Sequence changes in a minibinder against toxin ParE1/3/4

The target was toxin ParE1/3/4 from Micrococcales.

Target sequence: MSVRRVVTSASADEDILGAIDYYVLSGAIDAASGFIDALQDAKDLIAEFPAIGSSRFALETEILDLRDVGVKRFPFIIFYTDDADAVRIHRVLHNSRDLPVGLAGA

Starting binder: SLKALFDSLEGGGSTWEEVLKGILAHKTEMNRIRVKLAGKAGRKNRKALEKRYAELYPMYMRLPVLAHEVQ

Structure prediction before any mutation:
Amino acid sequence: MSVRRVVTSASADEDILGAIDYYVLSGAIDAASGFIDALQDAKDLIAEFPAIGSSRFALETEILDLRDVGVKRFPFIIFYTDDADAVRIHRVLHNSRDLPVGLAGA
Amino acid sequence: SLKALFDSLEGGGSTWEEVLKGILAHKTEMNRIRVKLAGKAGRKNRKALEKRYAELYPMYMRLPVLAHEVQ
Repeated sequence: MSVRRVVTSASADEDILGAIDYYVLSGAIDAASGFIDALQDAKDLIAEFPAIGSSRFALETEILDLRDVGVKRFPFIIFYTDDADAVRIHRVLHNSRDLPVGLAGA
Repeated sequence: SLKALFDSLEGGGSTWEEVLKGILAHKTEMNRIRVKLAGKAGRKNRKALEKRYAELYPMYMRLPVLAHEVQ
């Protein structure tokens, strides 16, 4: 009922397309398709339940409203804020390759 | 338009999935041609594969640019 509008930043768009490129160039087309499915599920989850994400990086980054949820079955984490106008996805980062450096900026 | 497509992503889940699956299909076809050009099929069918690649390439190059404009 109170499903929030979800938007992505330019950086998040690039993160998502980069992940798809990675799987495609590796020949892992089924993984790319599964990643898209899992990403959609995570987007639907935060649209319905914006407060469900972890705040574990909020203090470290000094972004107090920063939340994160995992992309199930894939080593990616969605970083988002529940803004007044929309739930805003800022980054979709690989948990071992991009953290913590990828959290700089937003 | 691409703007309308990304606006749909903001309002519905199935539309976001459909856009990304379409992008995946394009990237997959481009990669299949790239692999064929590097292998045995590329040695036998080079001209046809290069023509197909050239037909797909402009669309592939436009998707990343247009995605940035939706922000």

All structures and binding effects described here were predicted by computation, and none was measured in a laboratory.

1. The mutant combining L9F, L20E and K21R was predicted to bind about as tightly as the starting binder, which remained the reference. It adopted a different pose, with F9 against target R88 and H90. Binder L20 had rested on target I16 and I36, whereas E20 only grazed target Q40. Binder K21 had engaged target S33, I36 and D37, but R21 found no lasting partner. The new arrangement may have offset these losses.

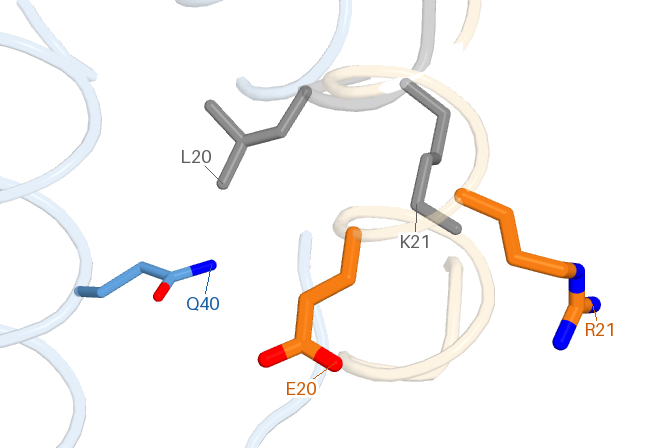
K21R and L20E near target Q40, with the old binder laid onto the new pose; old side chains are gray, new ones orange and target residues blue. In every panel, a dashed line is a polar contact in that particular model; the text goes by what most predictions agree on, which may be fewer bonds.

2. With P64E, the binder was predicted to bind far more tightly, and this mutant became the reference. The proline, in the binder's third helix, had made no stable contact, while the glutamate lay against target L17. The pose shifted: binder W16 gained target I16 and Q40, and binder Q71 hydrogen-bonded to target K43, although binder E10 left target R5 and binder E17 lost a backbone hydrogen bond with target Q40. Proline disrupts helices, so its removal may have mattered as much as the new contact.

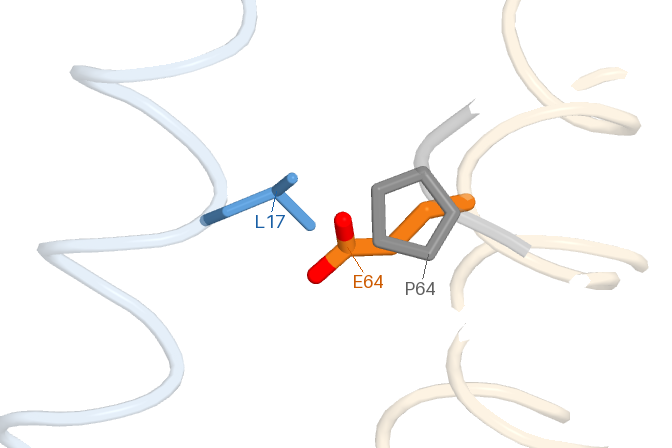
P64E and target L17, with the old binder laid onto the new pose.

3. R52E left predicted binding essentially unchanged and was not kept. Neither side chain at this third-helix position held a contact with the target, which probably explains why reversing the charge was tolerated.

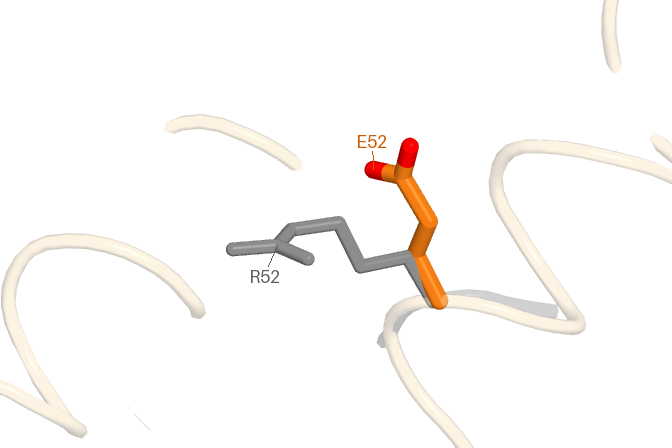
R52E, with no target residue close enough to be drawn.

4. The H68F mutant was predicted to bind far more weakly and was dropped. The third-helix histidine had only brushed target D13, while phenylalanine pressed against both D13 and target L17. The pose shifted, and binder Q71 lost its hydrogen bond to target K43. A nonpolar ring offers a carboxylate no polar partner, and the added contact apparently did not repay the disturbance.

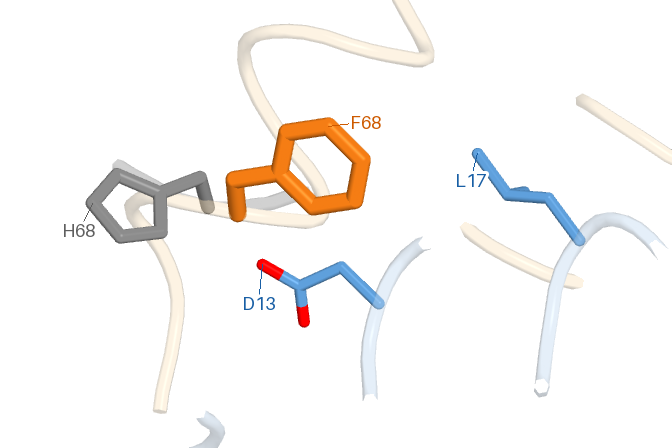
H68F with target D13 and L17.

5. Together, E17Q, K27M and H68R gave a mutant predicted to bind more tightly, and it became the reference. In the binder's second helix, E17 had sat near the like charge of target D37; Q17 hydrogen-bonded to it and stayed against target Q40. Binder K27 had formed a salt bridge with target D21 and touched target V24, whereas M27 lay against target I20 and D21. Binder R68 made a salt bridge with target D13, and binder L24 gained target I20. Relieved repulsion, nonpolar contact and the new ion pair could each have helped, but their shares could not be separated.

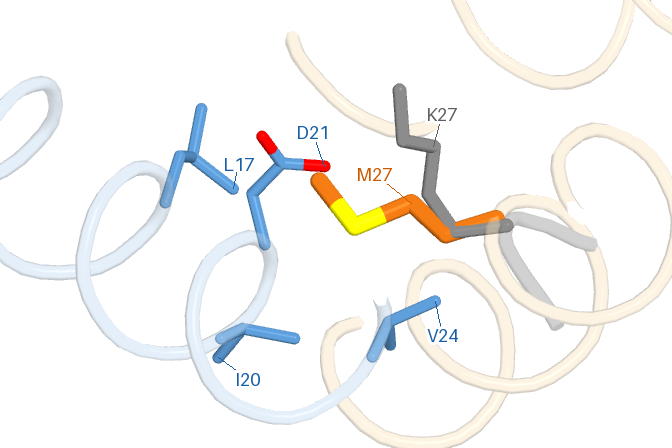
K27M with target L17, I20, D21 and V24.

6. The mutant carrying L20I, L24I and M27F was predicted to bind far more weakly and was set aside. In the reference, these second-helix residues covered a largely nonpolar surface that included target I20, A32 and I36. The mutant could not be placed reliably, so its contacts were unknown. All three replacements were hydrophobic, which suggests that shape also mattered, though no single change could be blamed.

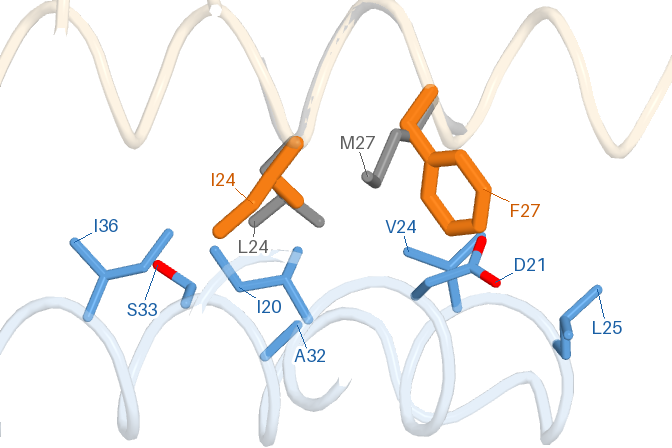
L24I and M27F laid onto the reference pose, near target I20, D21, V24, A32, S33 and I36.

7. After E64I, the binder was predicted to bind about as tightly as the reference, which was retained. Isoleucine met target L17 just as glutamate had, with only minor adjustments elsewhere. The earlier gain at this position therefore seemed not to depend on a negative charge.

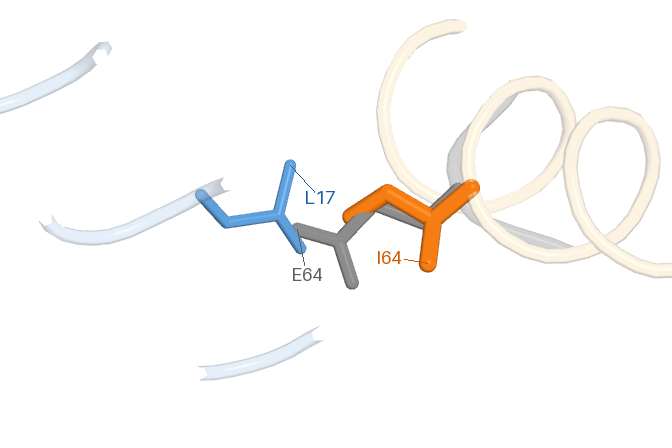
E64I beside target L17.

8. W16D was predicted to bind far more weakly and was discarded. The second-helix tryptophan had spanned target I16, L39, Q40 and K43, while aspartate held none of them. The pose shifted, and binder E64 parted from target L17. A short, charged side chain evidently could not replace a broad ring lying across nonpolar side chains and the carbon stems of polar ones.

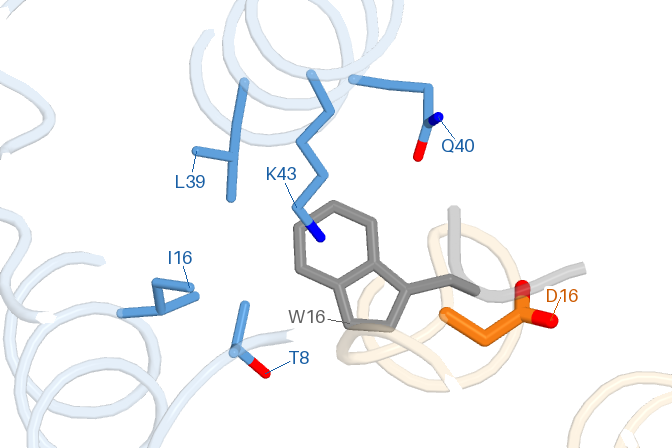
W16D with target T8, I16, L39, Q40 and K43.

9. The E64M mutant showed no appreciable difference in predicted binding, so the reference stood. Methionine preserved the contact with target L17. Glutamate, isoleucine and methionine thus served about equally, consistent with a position that needed only to reach L17 and keep its helix regular.

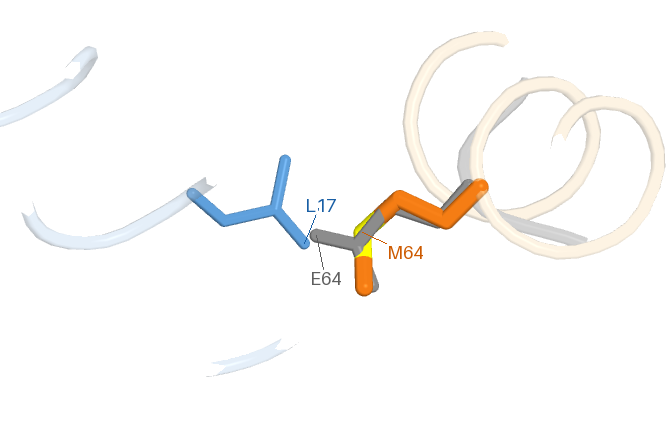
E64M beside target L17.

10. Combining W16E, M27F and Q71Y produced a mutant predicted to bind far more weakly, and it was not kept. Binder E16 formed a salt bridge with target K43, but gave up the tryptophan's broad contact and approached the like charge of target D13. Binder F27 retained target I20 and D21 and added V24. At the binder's C-terminus, Q71 had hydrogen-bonded to target T8 and K43, whereas Y71 merely skimmed target A10. The pose also shifted. Losing the tryptophan fitted the result of W16D, but the three changes were not separated.

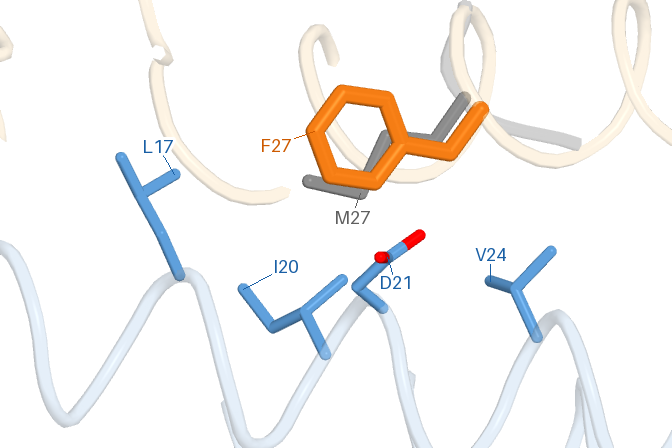
M27F with target L17, I20, D21 and V24.

11. With K21H, predicted binding stayed level, and lysine was retained. Histidine remained against target S33 and I36. It lost the hydrogen bond to S33 and replaced the salt bridge to target D37 with a hydrogen bond, suggesting that a polar partner for D37 sufficed at this second-helix position.

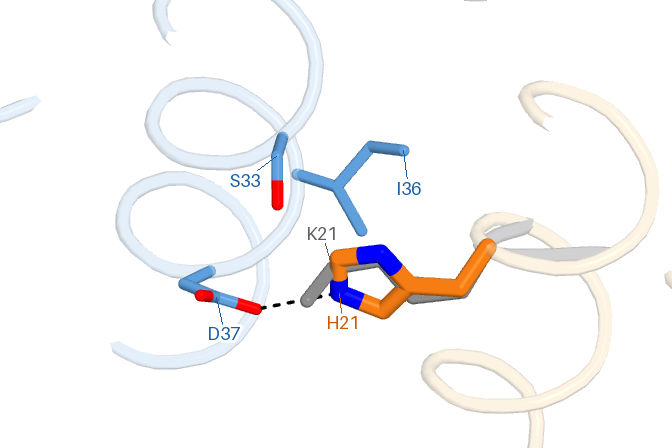
K21H with target S33, I36 and D37.

12. The T28V mutant was predicted to bind about as tightly as the reference and was not carried forward. Valine, similar to threonine in shape, kept target I29 and also reached target V24. Meanwhile binder R68 fitted less closely against target D13, so small gains and losses may have cancelled.

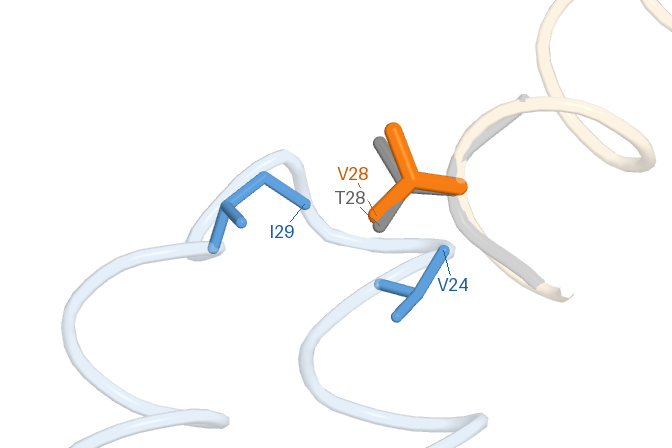
T28V with target V24 and I29.

13. A mutant with L24G, M27L and Q71L was predicted to bind far more weakly, leaving the reference in place. No dependable pose emerged. Glycine removed the side chain that had nestled among target I20, A32, S33 and I36, and can also loosen a helix. Leucine at binder position 71 lacked glutamine's hydrogen-bonding amide. Either loss could have contributed, as could the reshaping at binder position 27.

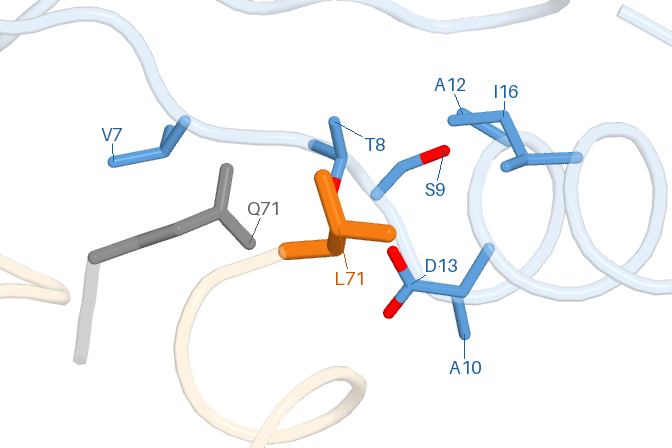
Q71L laid onto the reference pose, near target V7, T8, S9, A10, A12, D13 and I16.

14. Q71E alone was predicted to bind far more weakly and was rejected. Glutamine had hydrogen-bonded to the backbone and side chain of target T8 and to target K43; glutamate kept no persistent contact, even with the lysine. The two are nearly the same size, but only the amide can donate hydrogen bonds. That ability probably mattered, and an extra negative charge near target D13 may have added to the cost.

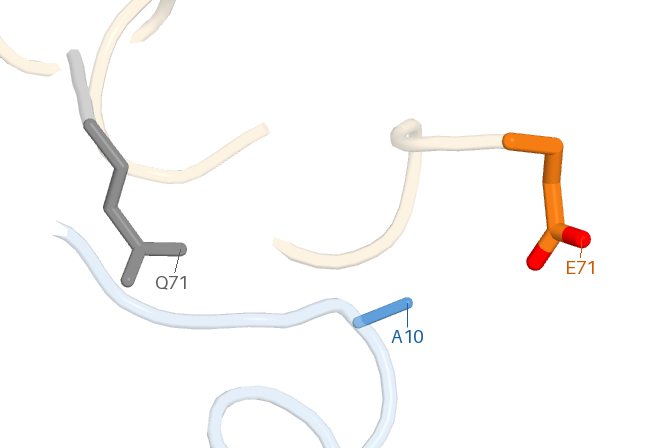
Q71E and target A10, with the old binder laid onto the new pose.

15. For M27R, binding was predicted to be much the same, and methionine stayed. Arginine exchanged the close fit against target I20 and D21 for a salt bridge with D21. This position appeared to accept either nonpolar contact or charge pairing.

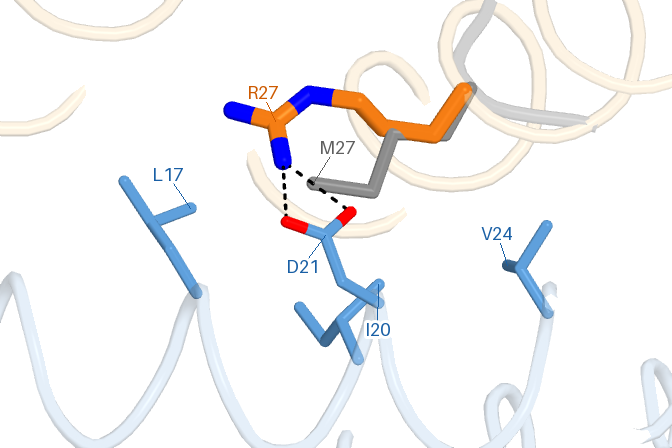
M27R with target L17, I20, D21 and V24.

16. The L24D mutant was predicted to bind far more weakly and was not adopted. Leucine had occupied the patch formed by target I20, A32, S33 and I36. Aspartate made no lasting contact, and the binder took a different pose. Burying a carboxylate against that mostly hydrophobic surface would be costly, which probably explains the displacement.

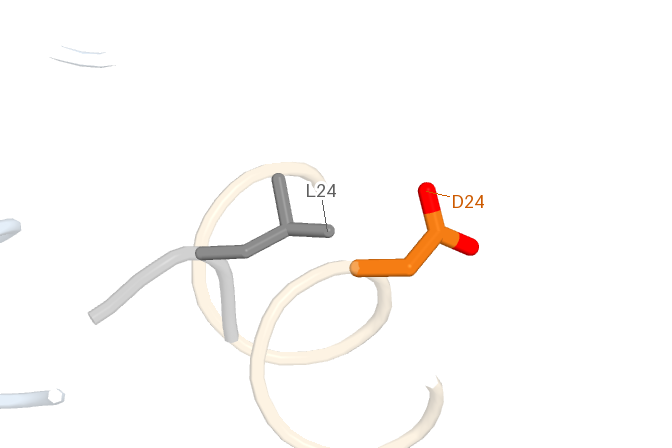
L24D, with the old binder laid onto the new pose and no target residue close enough to be drawn.

The best design was mutant 5, which carried E17Q, K27M, P64E and H68R and was predicted to bind far more tightly than the starting binder.

Final binder: SLKALFDSLEGGGSTWQEVLKGILAHMTEMNRIRVKLAGKAGRKNRKALEKRYAELYPMYMRLEVLAREVQ

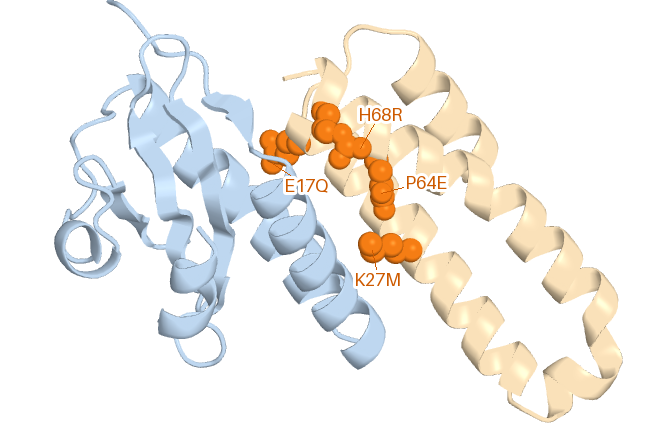
The final complex, with the target pale blue, the binder pale orange and the side chains that differ from the start as orange spheres.

The predictions favored a hydrophobic core on the binder's second helix, bordered by matched polar groups. Binder W16 supplied a large ring over target I16, L39, Q40 and K43, and binder L24 a nonpolar side chain among target I20, A32, S33 and I36. At the C-terminus, binder Q71 provided a neutral amide for target T8 and K43. The target's D37 and D13 appeared to suit hydrogen-bond donors or positive charges, supplied by binder Q17, K21 and R68. There was more latitude at binder position 21 (lysine or histidine), 27 (methionine or arginine), 28 (threonine or valine) and 64 (glutamate, isoleucine or methionine, against target L17). The predictions disfavored acidic residues at binder positions 16, 24 and 71, proline at 64, phenylalanine at 68, and reshaping positions 20, 24 and 27 all at once.